# Side-chain edits in a minibinder against a DUF4376 domain-containing protein

A phenylalanine, the second of an adjacent pair in a loop, marks this site on a DUF4376 domain-containing protein from unclassified Aureimonas. Beside the loop runs a helix that presents small, mostly nonpolar side chains. All structures and outcomes described here come from computation, and none has been checked by experiment.

Target sequence: METSMRIDLSLEEAAALVALASPLVESTFFDGDGLVFADEAEFQRVSNLHANPVEASERAFGSAKRAKSAAVNAKREAIIAAGYHHNFGGTIGTRILDQRGPEDVTSWLALKLMAQDLNSSDQGDTLLPIRDANNSTFSAKSTAVEASMSDMGSWRARILARSWVLKDEITAAADQAALDAIDINDGWPE

Starting binder, 66 residues: MSKGERNALLEKEYEERIRKLPRVFREVAAEMKENGATDEELESFMNFYLRTVRYAKERYISLIAQ

Structure prediction before any mutation:
Amino acid sequence: METSMRIDLSLEEAAALVALASPLVESTFFDGDGLVFADEAEFQRVSNLHANPVEASERAFGSAKRAKSAAVNAKREAIIAAGYHHNFGGTIGTRILDQRGPEDVTSWLALKLMAQDLNSSDQGDTLLPIRDANNSTFSAKSTAVEASMSDMGSWRARILARSWVLKDEITAAADQAALDAIDINDGWPE
Amino acid sequence: MSKGERNALLEKEYEERIRKLPRVFREVAAEMKENGATDEELESFMNFYLRTVRYAKERYISLIAQ
Repeated sequence: METSMRIDLSLEEAAALVALASPLVESTFFDGDGLVFADEAEFQRVSNLHANPVEASERAFGSAKRAKSAAVNAKREAIIAAGYHHNFGGTIGTRILDQRGPEDVTSWLALKLMAQDLNSSDQGDTLLPIRDANNSTFSAKSTAVEASMSDMGSWRARILARSWVLKDEITAAADQAALDAIDINDGWPE
Repeated sequence: MSKGERNALLEKEYEERIRKLPRVFREVAAEMKENGATDEELESFMNFYLRTVRYAKERYISLIAQ
């Protein structure tokens, strides 16, 4: 009977334990009655997780922190993708300037550079076409374009800073209750 | 017990084992994602699932060959 490196578990118990222990070496598998190991270091590590509820709880808490930090990233990206609300005034009014991906960021940077060149050449009244998040095209003076791009950059920077604050709070949380108290939906720039 | 009867029982047992696997692993993988598992951790978990399926198939084939 060759039984030295196995943990007898139900399928459900084995899958849960392996999830906590991931990543695994490629030799570890479930044989229908338990986990079967070929690597002694991995067997010891997984056996310790199985036998030690405190160590398993500590890995679960670490995983919960990583999940909440990932949710902060997703919230940050969703806020950026929803776009910057800028009031151009007059008949133009408030428009949403979106940043749904790297191409949008590159396009806005190119537009800002063009506007800066025009403004520095006393051509600040030149009308530049802008397409808003509703796919409506309008024209704005080069001076207003540069100002809107600068304000959008400042807005994006405040979003990044808020995400850093939230991540620092997540890292510093001492237990699940402290972690749960962090509201990742609150405090974002308008 | 005839070989045919034995193989029918082995096939039934194999099919029951294979039937359970996708749901259990899908549920645990979803929980791993919710708890912030990295892409490396999820890939390792999926590879563990695939090794488990492969072992079950290879074991079944070996048993019916006896």

The binder meets the target with two helices. In the first, L21, V24, V28 and M32 lie along target L11, E12, A15 and A19. In the second, F45 rests on the same target helix, while S44, F48, R51, T52 and Y55 follow the loop from target P23 to D31. Each mutant is built from and compared with the working design, the best-ranked sequence up to that point. Edits always refer to the binder.

## K12I, N35A and T52S

The mutant carrying K12I, N35A and T52S scores far below the starting design. No reliable binding pose emerges. In the starting design, binder K12 has no persistent contact, N35 touches target S63, and T52 packs against target F30 and hydrogen-bonds to its backbone. Serine keeps the hydroxyl but lacks threonine's methyl group, which could weaken that packing, although the three edits cannot be separated.

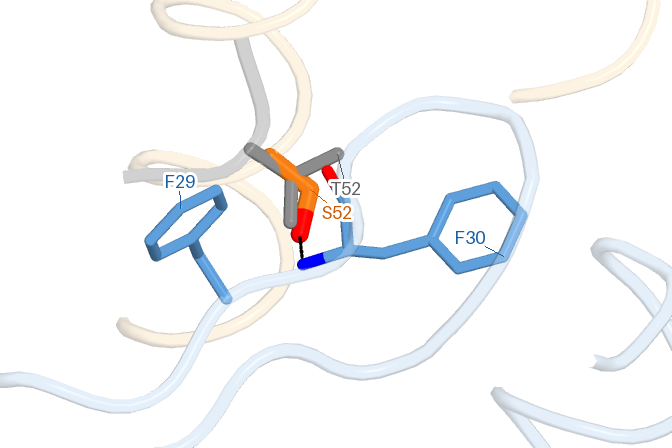
T52S beside target F29 and F30, with the old side chain in gray, the new one in orange and target residues in blue. Here and below, any dashes link polar atoms that lie close in one sampled model; the text goes by what most predictions agree on, which may be fewer bonds.

## M32I, S44V and R51K

With M32I, S44V and R51K, predicted affinity decreases sharply. The mutant cannot be placed with confidence, so only the old contacts offer clues. Binder M32 covers target A19, S44 hydrogen-bonds to the backbone of target L24, and R51 bonds to the backbone of target V25, E26 and T28. Valine has no hydroxyl and lysine lacks arginine's broad guanidinium group, so the loop may lose its polar partners.

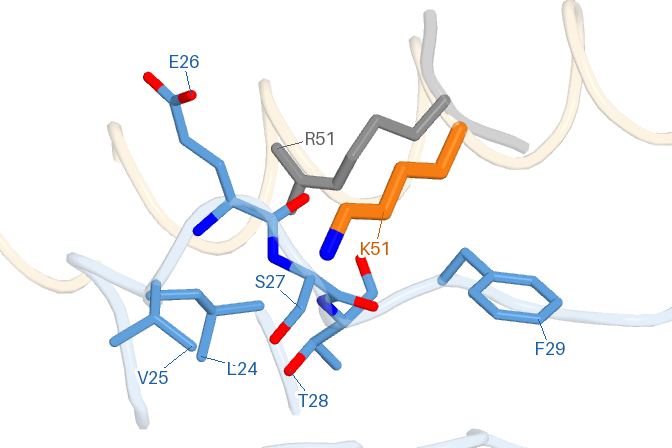
R51K with the target loop from L24 to F29.

## R17S, V24H and N35I

R17S, V24H and N35I together are strongly disfavored by the calculation. The pose is again uncertain. Binder R17 only grazes target D31 and G32 in the starting design, N35 touches target S63, and V24 fits against target L11 and E12. A larger, polar histidine may suit the valine's place poorly, but it is not tested alone.

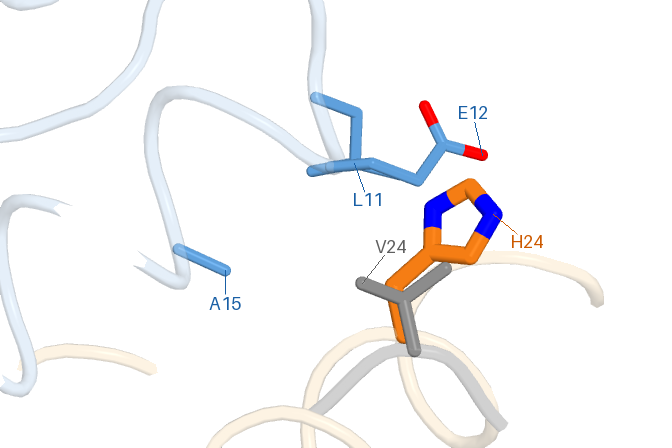
V24H near target L11, E12 and A15.

## K12I, E15K and L50K

Combining K12I, E15K and L50K gives a predicted gain, and this mutant becomes the working design. None of these positions holds a steady contact with the target before or after, and binder T52 even loses its hydrogen bond to the target F30 backbone. The contacts therefore do not explain the gain. Because K12I is accepted here, it is unlikely to be the sole cause of the first mutant's loss.

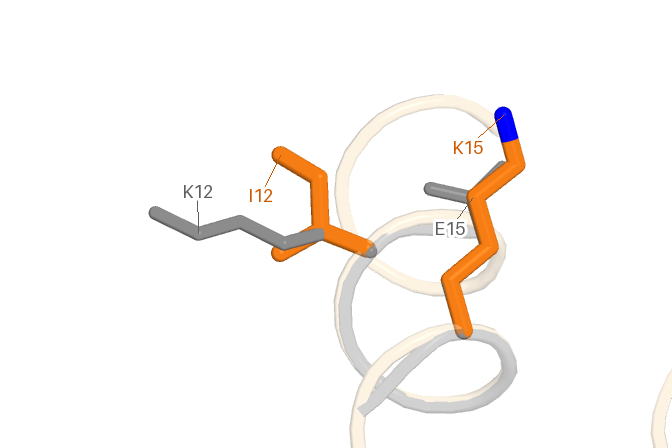
K12I and E15K, with no target residue near enough to be drawn.

## F48Y and Y55R

Predicted binding is greatly reduced by F48Y and Y55R. The calculation finds no dependable pose. In the working design, binder F48 nests among target V18, L24, T28, F29, F30 and L35, a largely hydrophobic pocket where an added hydroxyl could be crowded or left without a partner. Y55R also removes the ring that lies on target F29 and D31, so either edit may contribute.

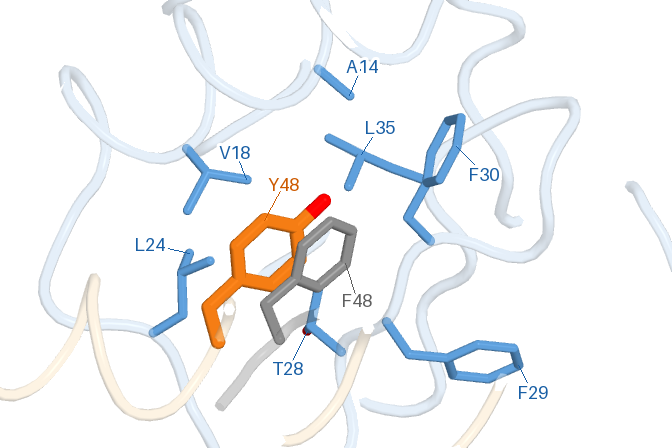
F48Y among target V18, L24, T28, F29, F30 and L35.

## F45M and Y55T

F45M with Y55T leaves predicted binding essentially unchanged, and neither edit is kept. Methionine still covers target V18 and A19 but gives up A15, while threonine retains target F29 but not D31. Binder F48 loses target T28, and R51 loses its bond to target V25. New contacts may compensate: binder F25 reaches target A15, K20 forms a salt bridge with target E12, and E41 makes a backbone hydrogen bond with target S22.

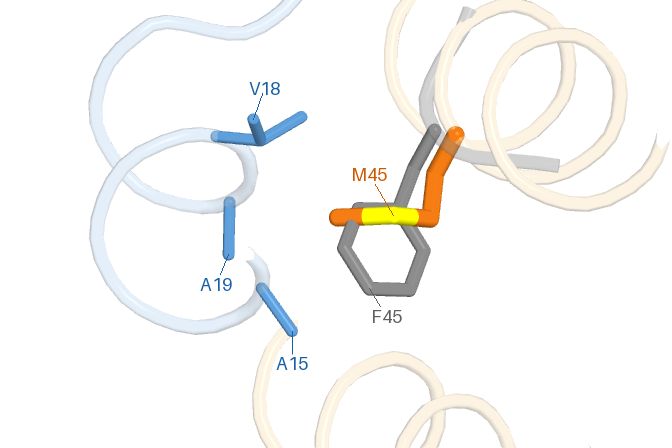
F45M against target A15, V18 and A19.

## K20D and F25A

Predicted affinity increases with K20D and F25A, and both edits enter the working design. Locally this is surprising. The lysine's faint contact with target L11 gives way to an aspartate near the like-charged target E12, and alanine loses the packing of binder F25 on L11.

Elsewhere, binder R17 gains a hydrogen bond to the target D31 backbone, E40 packs against target P23, and T52 recovers its bond to target F30. Removing the bulky ring may let the helices settle differently, though neither edit can be credited individually.

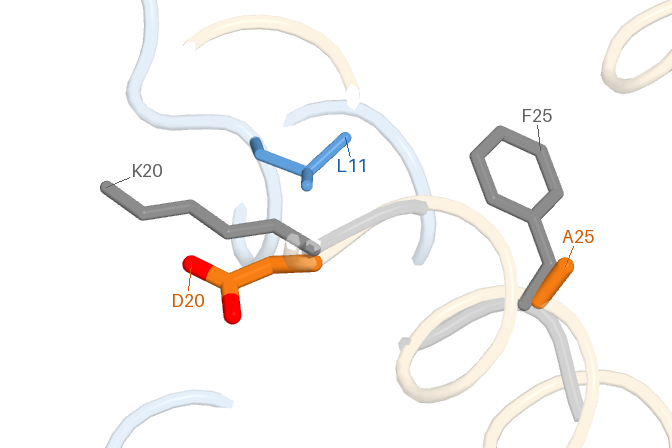
K20D and F25A beside target L11.

## D20T, M32W and R51H

A large predicted loss follows D20T, M32W and R51H. No credible pose remains. Threonine removes the charge near target E12, which should be harmless electrostatically. However, tryptophan is much bulkier than the methionine over target A19, and histidine is probably too short to reproduce the bonds from binder R51 to the target loop backbone.

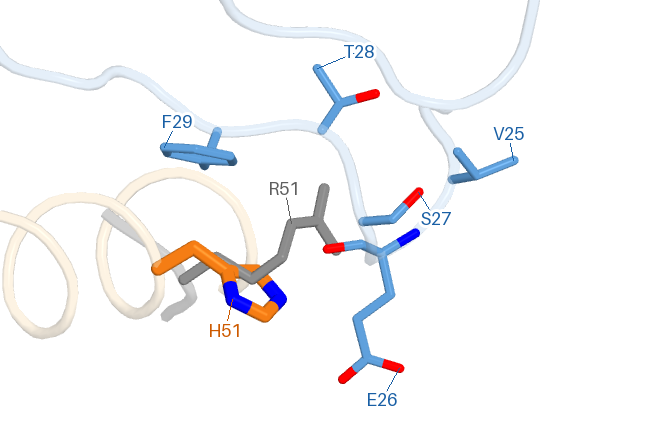
R51H with the target loop from V25 to F29.

## D20K, E31Q and Y55H

The combination of D20K, E31Q and Y55H scores well below the working design. The restored lysine finds no lasting partner, and glutamine gives up the salt bridge that binder E31 makes with target R66 in the working design. Histidine still lies on target F29 and D31, but the pose shifts and binder F45 leaves target A19. The lost charge pair and the displacement are both plausible contributors.

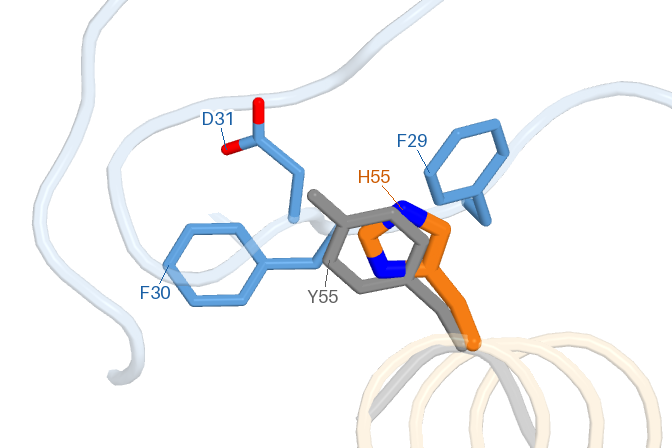
Y55H near target F29, F30 and D31.

## M32Y and Y55N

For M32Y with Y55N, predicted affinity decreases steeply. The binder's placement becomes unreliable. Tyrosine puts a rigid ring where a flexible methionine meets target A19, and asparagine offers less nonpolar surface to target F29 than binder Y55 does. Since a small threonine at binder position 55 is tolerated in an earlier mutant, crowding at position 32 is a reasonable but unproven suspect.

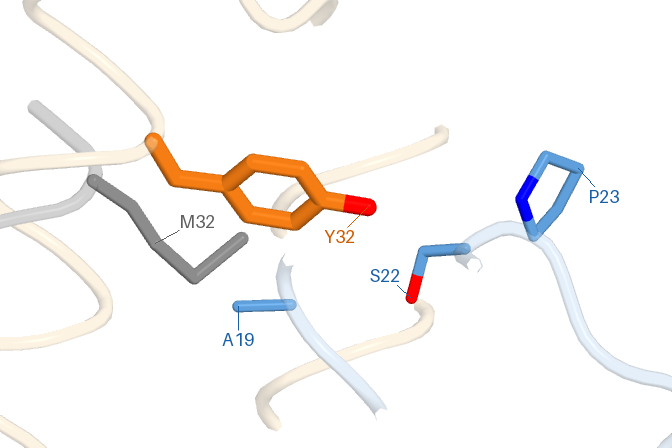
M32Y near target A19, S22 and P23.

## R17I and E41R

The pair R17I and E41R is heavily disfavored by the calculation. It yields no trustworthy pose. Isoleucine cannot replace the side-chain hydrogen bonding available to binder R17 at the target D31 backbone. E41R places a longer, oppositely charged side chain where glutamate packs on target S22. Either could unsettle an edge of the interface.

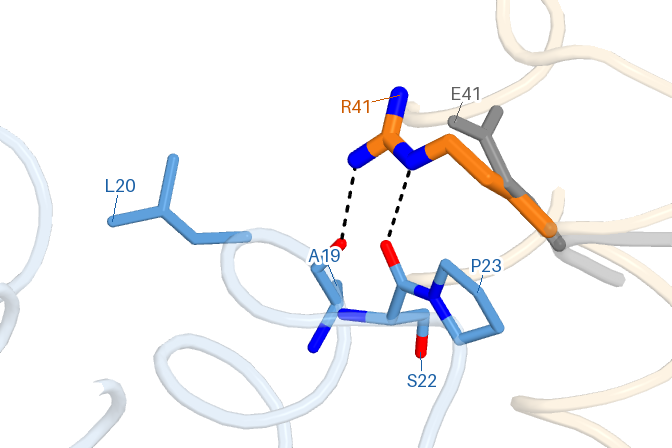
E41R near target A19, L20, S22 and P23.

## R17Q, F45M and Y55K

With R17Q, F45M and Y55K, predicted binding is much reduced. Glutamine preserves the bond to the target D31 backbone, and lysine keeps target F29 while losing D31. Methionine now only brushes target V18 and S22. Binder V28 gains target A19, but V24 leaves target E12 and E40 leaves target P23. F45M covers more of the target helix in the earlier neutral mutant, so its fit seems to depend on the surrounding sequence.

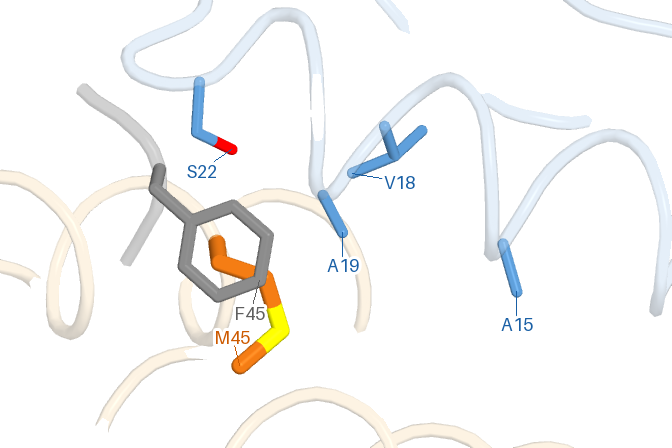
F45M near target A15, V18, A19 and S22.

## L21F and R51K

L21F and R51K bring a large predicted loss. Phenylalanine retains the leucine's contact with target L11 and adds target F30. Lysine packs along the target loop and bonds to the E26 backbone, but not to V25 or T28. Binder F48 also loses target L24 and T28, and the salt bridge from binder E31 to target R66 breaks. The new aromatic contact apparently does not offset the looser hold on the loop.

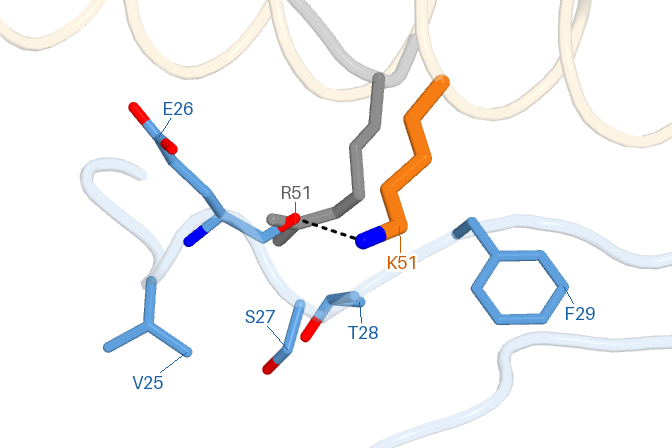
R51K beside target V25, E26, S27, T28 and F29.

## R51Q and T52Y

The mutant with R51Q and T52Y scores far below the working design. Its binding pose is unresolved. Glutamine can hydrogen-bond, but is shorter than the arginine that spans the target backbone at V25, E26 and T28, and is uncharged. Tyrosine may be too large for the spot where binder T52 both packs on and bonds to target F30.

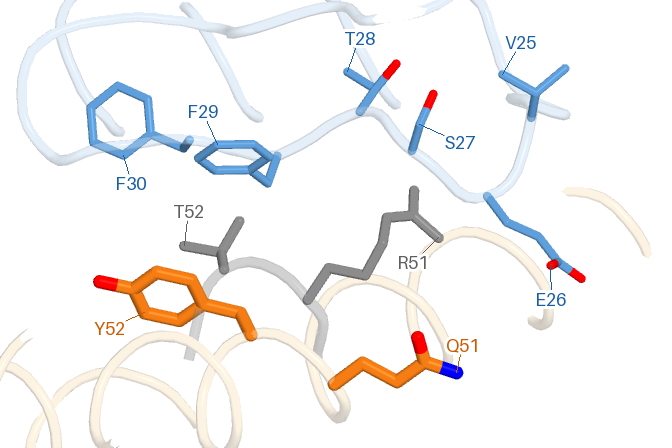
R51Q and T52Y along the target loop from V25 to F30.

## E31D, E40T and R51K

E31D, E40T and R51K are disfavored by the calculation, though less severely than the preceding mutant. Aspartate keeps the charge but loses the salt bridge to target R66, presumably through shorter reach. Threonine preserves the packing on target P23. Lysine touches target S27 and F29 without any of the arginine's backbone bonds, and binder F48 loses target L24. Conserving charge thus appears insufficient to conserve these contacts.

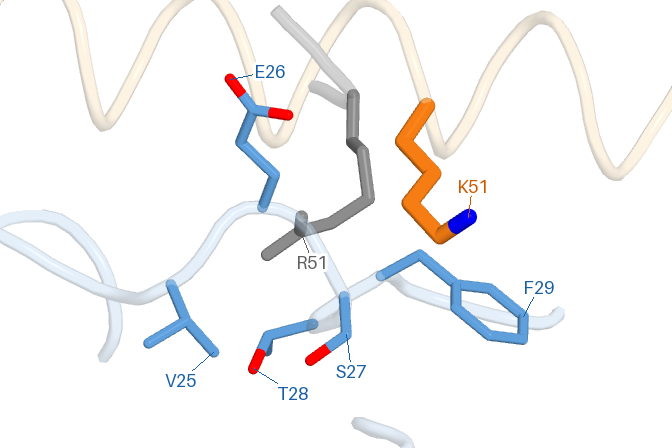
R51K alongside target residues V25 through F29.

## R23K, E31R and F45S

Predicted affinity decreases greatly with R23K, E31R and F45S. In the working design, binder R23 forms a salt bridge with target E12 and packs on target A70, and lysine does neither. Reversing the charge at binder position 31 removes the pairing with target R66. Serine merely skims target V18 and S22, giving up the ring's cover of A15, V18 and A19. Binder V24 and E40 also lose target E12 and P23, respectively, so the damage is probably shared.

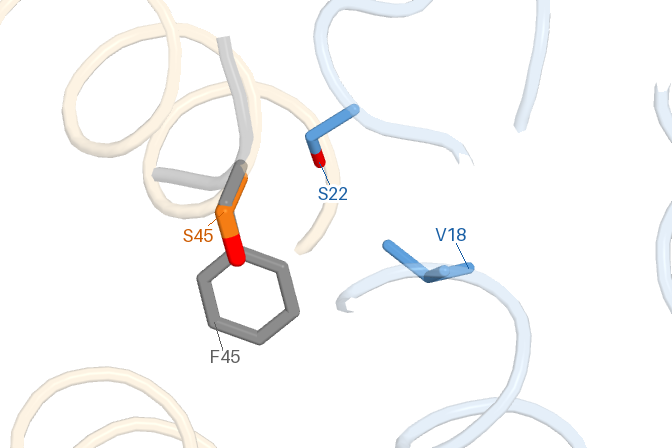
F45S near target V18 and S22.

## The final design and the target's preferences

The best design overall carries K12I, E15K, L50K, K20D and F25A. It scores above the starting design and has a confidently predicted interface.

Final binder: MSKGERNALLEIEYKERIRDLPRVAREVAAEMKENGATDEELESFMNFYKRTVRYAKERYISLIAQ

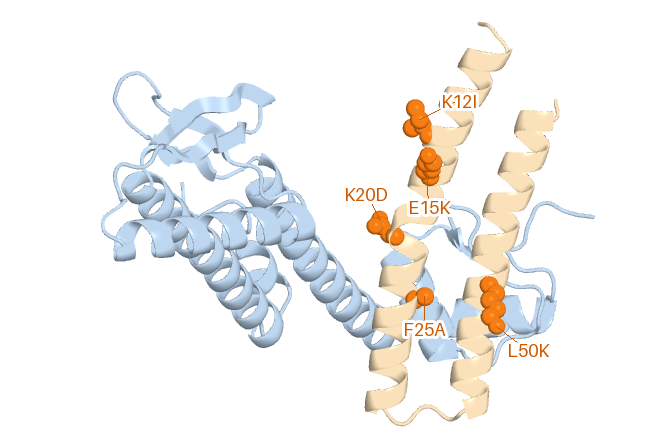
The whole final complex, with the target in pale blue, the binder in pale orange and side chains that differ from the start as orange spheres.

Every mutant combines edits, so preferences at single positions are inferences. The predictions favor a hydrophobic center, with binder F48 in the pocket around target V18, L24, F30 and L35, and F45 over target A15, V18 and A19. Aliphatic side chains at binder positions 21, 24, 28 and 32 cover the target helix. Positions 45 and 55 show some latitude, but only in the pairing of F45M with Y55T.

Along the target loop, the predictions favor side chains that bond to its backbone: arginine at binder position 51, small hydroxyl-bearing residues at 44 and 52, and a donor at 17. Every mutant replacing R51 is disfavored, including those with lysine. At the rim, long charged side chains suit the target, with binder R23 facing target E12 and binder E31 facing target R66.

The calculations argue against aromatic bulk at binder positions 32 and 52, added polarity at 48, and shortening or removing the rim charges. Both predicted gains leave the central residues intact and come from edits at the margins of the interface or outside it.